A phenylalanine on a β-strand, with leucines and a second phenylalanine nearby, marks the binding site on this target, a DUF370 domain-containing protein from Bacteria candidate phyla.

Target sequence: MKTLHIGQGVFFGEHEVIGIFSSISLNSDFLEKMKEERKIRNESEKQKSLALIDKKGKVLLYFSRINAGSLIKRITE

Starting minibinder: MSEKERKAVRELLEFFKNEEAKRIIDEYLNSDDYEIVNIQFAEKGAEPEYADDPDVESVPENVGGHTLVIEVKRKPPQ

Here is the predicted structure of the unmutated complex.
Amino acid sequence: MKTLHIGQGVFFGEHEVIGIFSSISLNSDFLEKMKEERKIRNESEKQKSLALIDKKGKVLLYFSRINAGSLIKRITE
Amino acid sequence: MSEKERKAVRELLEFFKNEEAKRIIDEYLNSDDYEIVNIQFAEKGAEPEYADDPDVESVPENVGGHTLVIEVKRKPPQ
Repeated sequence: MKTLHIGQGVFFGEHEVIGIFSSISLNSDFLEKMKEERKIRNESEKQKSLALIDKKGKVLLYFSRINAGSLIKRITE
Repeated sequence: MSEKERKAVRELLEFFKNEEAKRIIDEYLNSDDYEIVNIQFAEKGAEPEYADDPDVESVPENVGGHTLVIEVKRKPPQ
């Protein structure tokens, strides 16, 4: 079974990963809206990517300093 | 993909800069023939990760300097 290691010991199974997106593809309003809704889970300096995760019916956003292409390469068996 | 997952993807799409990427993803979200398994929207030159499940198909696109890969399964006939 493939897993996504998003960093800092956080792992998600492949069935939990809805998508991985480059943050530069998103407009500037996005981060502000997500902060207002308290959906940012691992706030750090410069976010290069995000993962959209479904954990037991709860949909979460995880940001990463790792760009989307590199994050995708971290999906391992 | 559950309705809750589909709603989350649609909400995220509202913040996409690239309208072509939004249109393509929305097409698969609304498809009668395919169900989305996951979405990869990465920088130019990124190598996508493809499922090793023979029932999963990949739809790769070059969109505005990004690589979009939508992994899908064909819906059963009903």

The binder lays its first helix across this greasy patch and pairs its first strand with the target's. Every structure and effect on binding described here is computed, not measured. Each trial changes the binder and compares it with the incumbent, the best design so far.

## Trial 1: Helix and loop

The binder is altered by K4R/V9A/K17R, and its predicted grip loosens sharply. In the starting design, K4 and K17 hydrogen-bond to the backbone of target G57 and I24, respectively, while V9 grazes target I18 and L52. The variant has no reliable pose, so the cause is unclear.

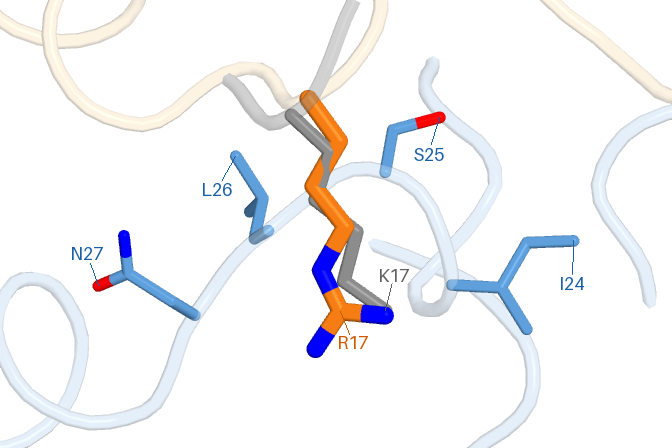
K17R beside target I24, S25, L26 and N27, with the old side chain gray, the new one orange and target residues blue. These views use one predicted model apiece and draw its polar contacts as dashes; a bond that most other predictions lack is treated as absent in the text.

## Trial 2: The helix face

Computed against the incumbent, L12W/F15A is strongly negative for binding. Binder L12 sits among target F21, L26, F30 and L50, and F15 lies against target N27, D29, F30 and K33. No dependable complex emerges; tryptophan may crowd the pocket while alanine leaves the neighboring surface bare.

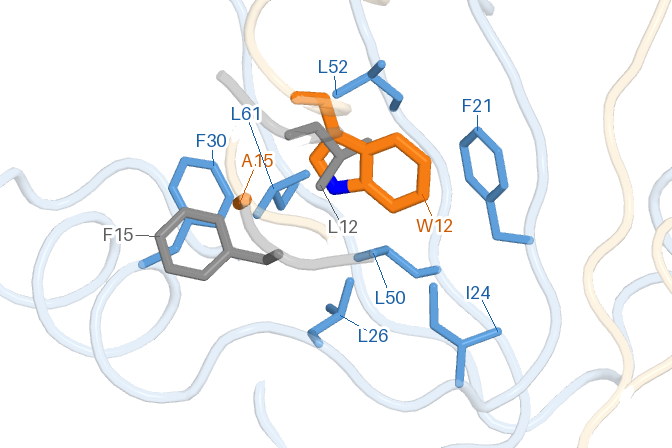
L12W/F15A near target F21, L26, F30 and L50.

## Trial 3: Strand and loop

For the N38L/A42E/D52E variant, the modelled interface binds worse. L38 gains packing on target V17, and E52 forms a salt bridge with target K2. However, position 42 stops packing on target A68, and binder E43 loses its hold on target N67 and G69. Those losses may outweigh the gains.

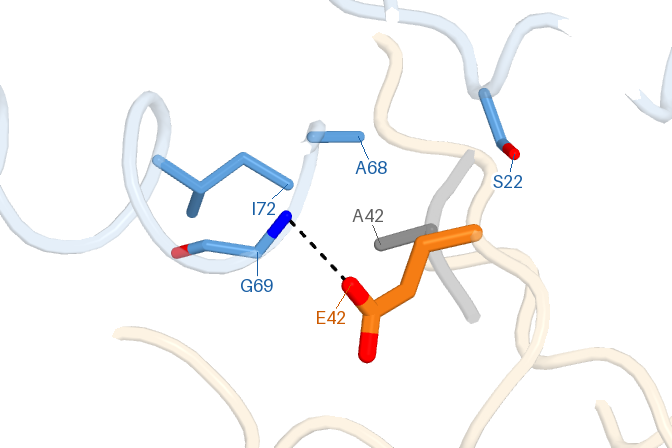
A42E with target S22, A68, G69 and I72.

## Trial 4: Charges around the helix

Given E5R/F16D, the model expects greatly diminished binding. Binder E5 lies near the like-charged target D54, and F16 covers target F21 and L26. Arginine should suit the first setting, whereas burying aspartate in the second would be costly. Without a trustworthy pose, that remains an inference.

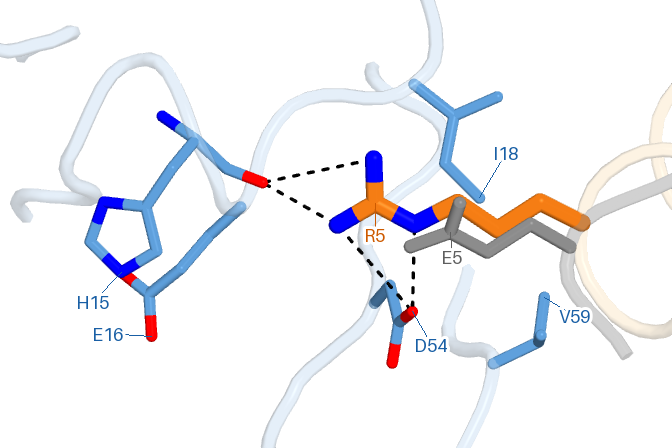
E5R with target H15, I18 and D54.

## Trial 5: Hydrophobic shapes

With A8V/L12M/I39L, the predicted grip weakens greatly. Binder A8 fits against target L52 and V59, L12 fills the pocket, and I39 rests on target F21 while pairing with the target's strand. The model cannot place the variant reliably. All three replacements are hydrophobic, so shape probably matters too.

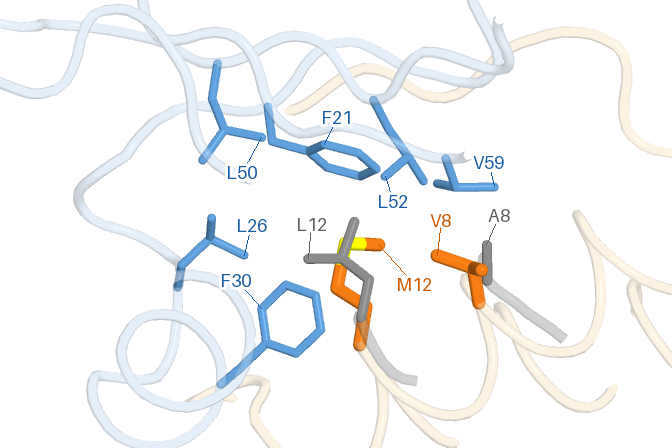
A8V/L12M among target F21, L26, F30, L52 and V59.

## Trial 6: A ring and a lysine

L12F/D52K computes as strongly unfavorable for binding. F12 reaches the same four target residues as leucine, but binder A8 loses target L52, and F15 loses its packing on target N27 and D29. The larger ring may displace the helix. K52 finds no lasting partner.

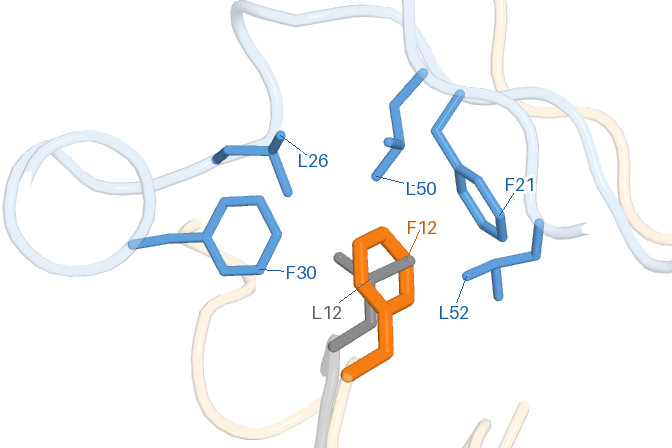
L12F among target F21, L26, F30 and L50.

## Trial 7: Three separate sites

The E5K/A51L/H66Q variant is predicted to bind far worse. Lysine would remove the repulsion between binder E5 and target D54, but the other changes alter a light touch on target K2 and the packing of H66 on target I24. No credible pose is available to separate these effects.

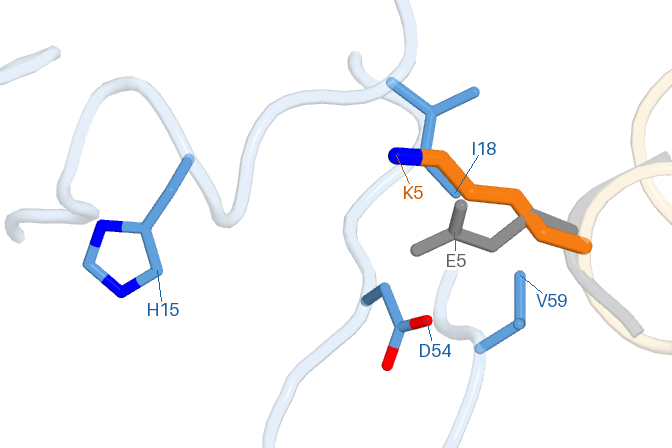
E5K, laid onto the incumbent's pose, near target H15, I18 and D54.

## Trial 8: Either side of the phenylalanine

Given F16W/I39T, expected binding falls steeply. Both original residues pack on target F21. Tryptophan adds bulk and threonine trades hydrophobic surface for a hydroxyl, so either could spoil the fit, though the variant's placement is too uncertain to tell.

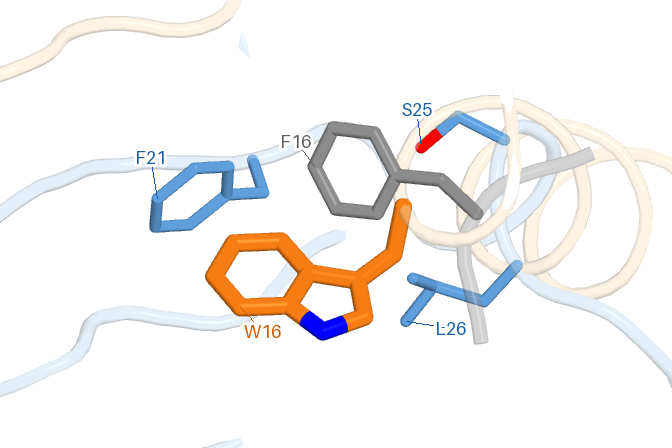
F16W, laid onto the incumbent's pose, with target F21, S25 and L26.

## Trial 9: Both ends of the helix

The binder takes E5R/F15Y, and its predicted grip tightens. R5 keeps packing on target I18, replaces repulsion with a salt bridge to target D54, and hydrogen-bonds to the backbone of target H15. Y15 preserves the phenylalanine's contacts. The new charge pair is the likelier contributor, though neither change is tested alone, and it casts suspicion on F16D in trial 4. This variant becomes the incumbent.

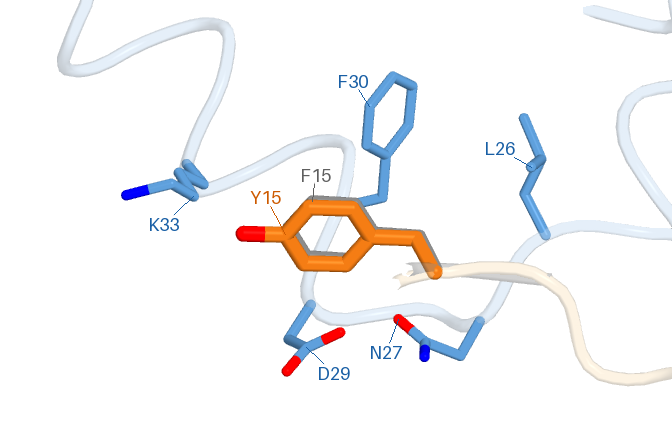
F15Y against target N27, D29, F30 and K33.

## Trial 10: Two strands

Computed against the new incumbent, Q40M/H66L is negative for binding. M40 still packs on target I72, but L66 only skims target I24 and S25. Binder F41 loses its packing on target F21, and E43 loses target N67 and G69. Despite small gains elsewhere, the strand seems less well seated.

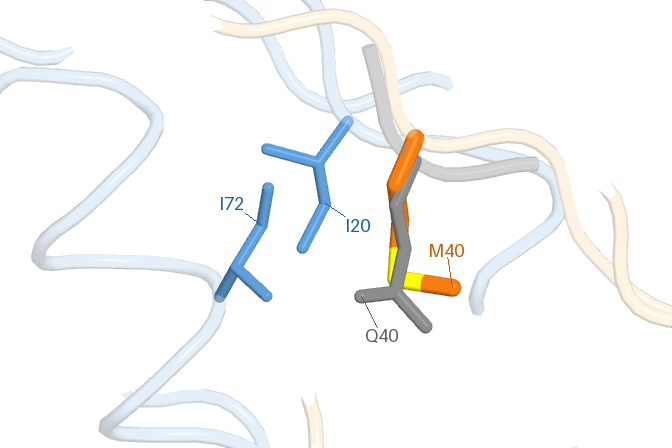
Q40M with target I20 and I72.

## Trial 11: Two loop residues

For K17I/E43M, the modelled interface is far weaker, and no convincing pose remains. In the incumbent, K17 and E43 hydrogen-bond to the backbone of target I24 and G69, respectively. Hydrophobic side chains cannot replace those bonds, which may explain the result.

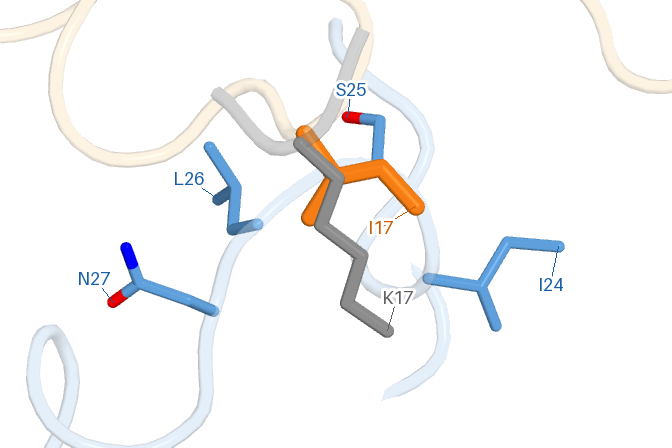
K17I, laid onto the incumbent's pose, beside target I24, S25, L26 and N27.

## Trial 12: The helix tip and a loop

Given E14S/Y15L/D52E, the model expects much poorer binding and cannot settle on a pose. Binder E14 only brushes target N27, and glutamate keeps the charge that D52 presents to target K2. Removing the Y15 ring from target F30 and K33 looks like the greater disturbance.

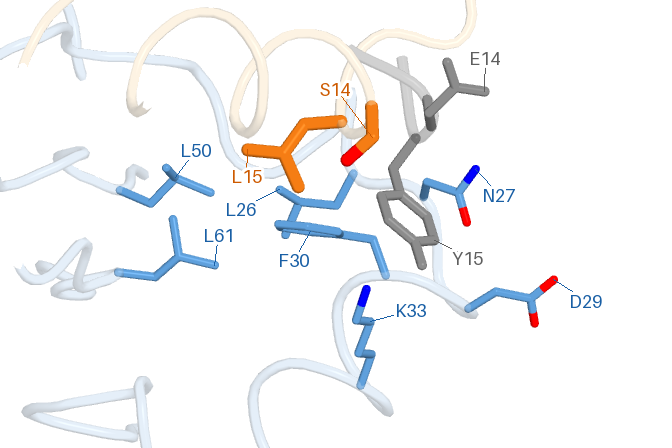
E14S/Y15L near target N27, D29, F30 and K33.

## Trial 13: Early in the helix

R5W/V9N greatly loosens the predicted grip. Tryptophan cannot reproduce the salt bridge from R5 to target D54, and asparagine puts a polar group near target I18 and L52. Both are plausible costs, but there is no firm structure to confirm them.

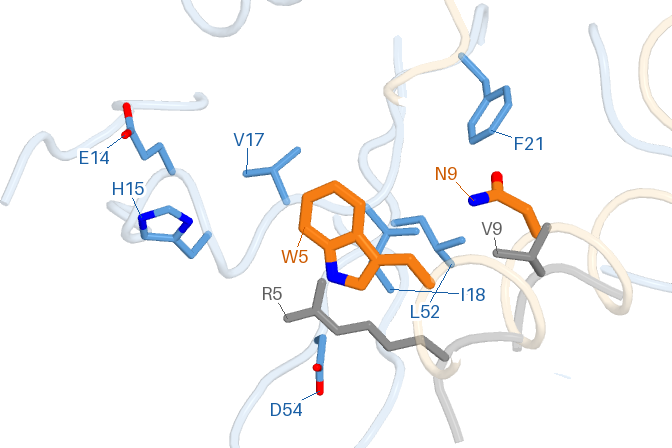
R5W/V9N near target H15, I18, L52 and D54.

## Trial 14: Side-chain reach

In the computed comparison, R5K/E47M/E49D is unfavorable for binding. K5 keeps the salt bridge to target D54 but loses the bond to target H15. M47 gains packing on target I72 and K73, while the shorter D49 gives up target I75 and the salt bridge to target K2. Reach may matter as well as charge.

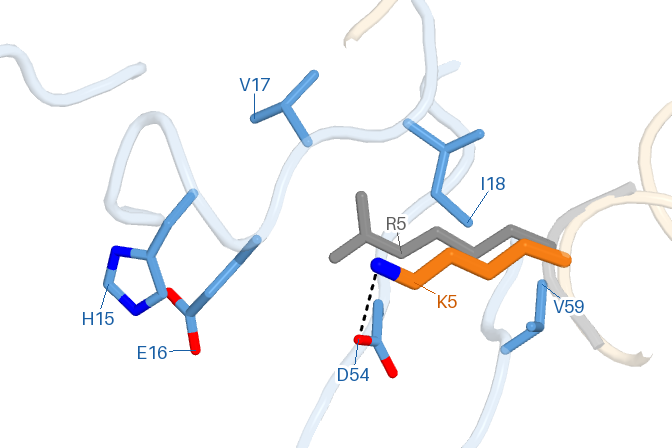
R5K with target H15, I18 and D54.

## Trial 15: A leucine and two acids

The Y15L/Q40E/A42D variant is modelled to bind much worse, with no reliable pose. The ring at position 15 is removed again, and acids replace binder residues that pack on target I72 and A68. Both Y15L variants fare badly, which suggests a need for the ring without proving it.

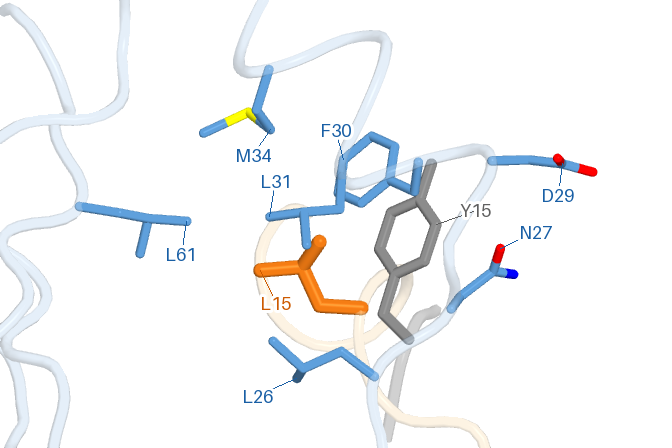
Y15L near target N27, D29 and F30.

## Trial 16: Two aromatic positions

Given F16L/Y50F, the model expects essentially unaltered binding. L16 packs on target S25 instead of F21 and L26, and F50 grazes target K2 as tyrosine did. Binder E43 and E49 also lose contacts, so the contacts do not explain the even result. Position 16 apparently tolerates a smaller hydrophobe, but the incumbent stays.

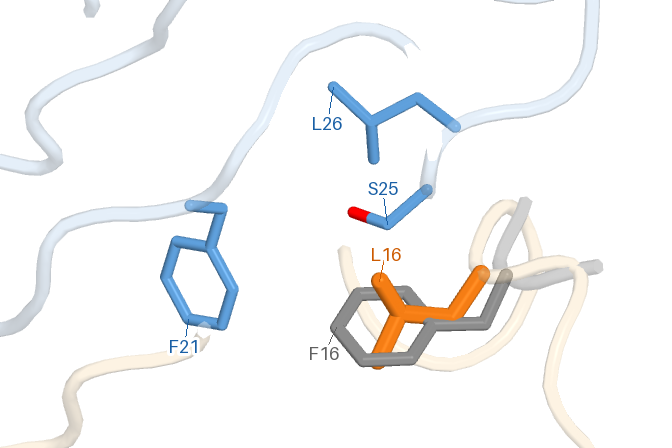
F16L with target F21, S25 and L26.

## Trial 17: A leucine and two charge reversals

The binder is altered by K44E/H66L/E71R, and its predicted hold strengthens. L66 packs on target S22, I24 and S25, where histidine reached only I24. Binder E43 gains a hydrogen bond to target S22, and Y50 meets target I75. Neither E44 nor R71 contacts the target steadily. H66L also appeared in the weaker design of trial 10, so its value may depend on context. All three changes are carried forward.

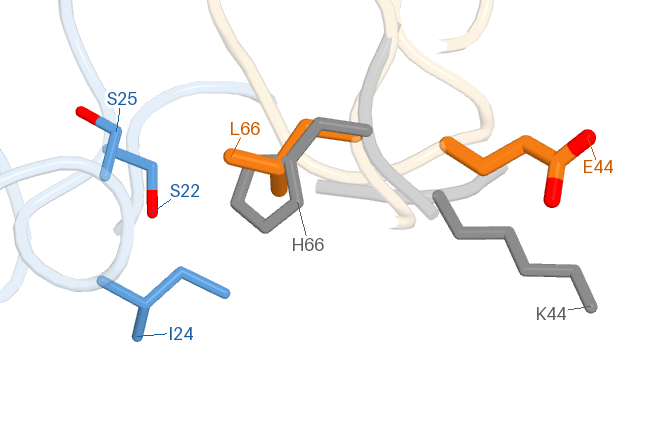
K44E/H66L with target S22, I24 and S25.

## Trial 18: An amide and an arginine

Computed against this incumbent, Q40N/E49R is positive for binding. The shorter N40 largely withdraws from target I72. R49 keeps the backbone hydrogen bond to target K2 and adds packing on target K73 and I75, while binder L12 gains target L52. Arginine's long side chain plausibly helps, though the two changes are not separated. Both are kept.

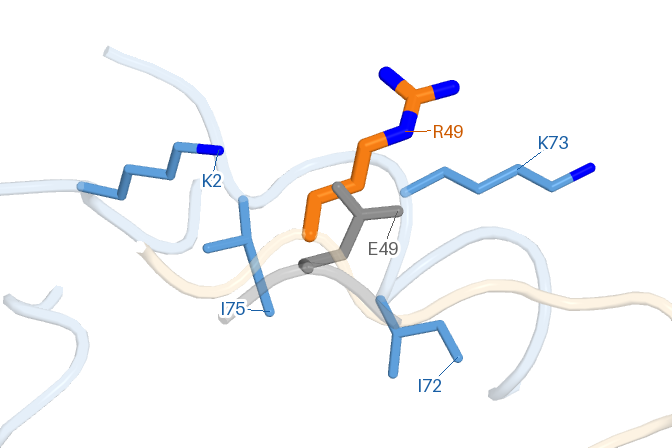
E49R with target K2, I72, K73 and I75.

## What the target wants

The best design carries E5R/F15Y/Q40N/K44E/E49R/H66L/E71R. It has a confidently modelled interface and is predicted to bind far better than the start.

Final sequence: MSEKRRKAVRELLEYFKNEEAKRIIDEYLNSDDYEIVNINFAEEGAEPRYADDPDVESVPENVGGLTLVIRVKRKPPQ

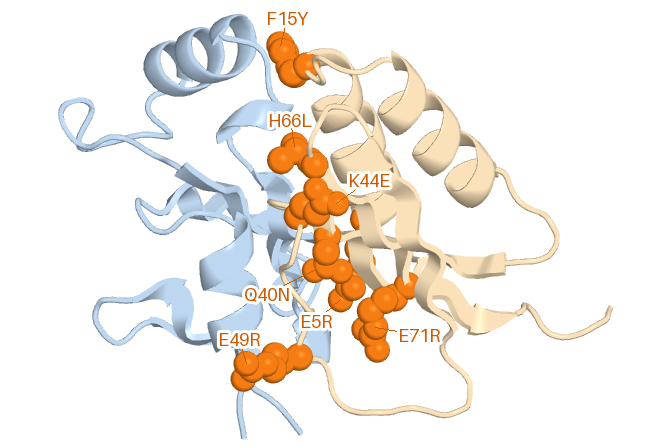
The final complex, with the target pale blue, the binder pale orange and side chains that differ from the start as orange spheres.

The predictions favor a closely fitted hydrophobic center around target F21, L26, F30 and L50. The binder supplies leucine at 12, an aromatic ring at 15 and phenylalanine or leucine at 16, with a small alanine at 8. Binder I39 and F41 pair with the target's strand and pack on F21.

Around that center, the predictions favor arginine at binder position 5, facing target D54, and keeping the hydrogen bonds of K17 and E43. Arginine at 49 and leucine at 66 add peripheral packing in the best design.

They disfavor variants that replace L12, remove the ring at 15, put acids at 16 or 42, or make 17 and 43 hydrophobic. Because every trial combines changes, these preferences for single positions remain inferences.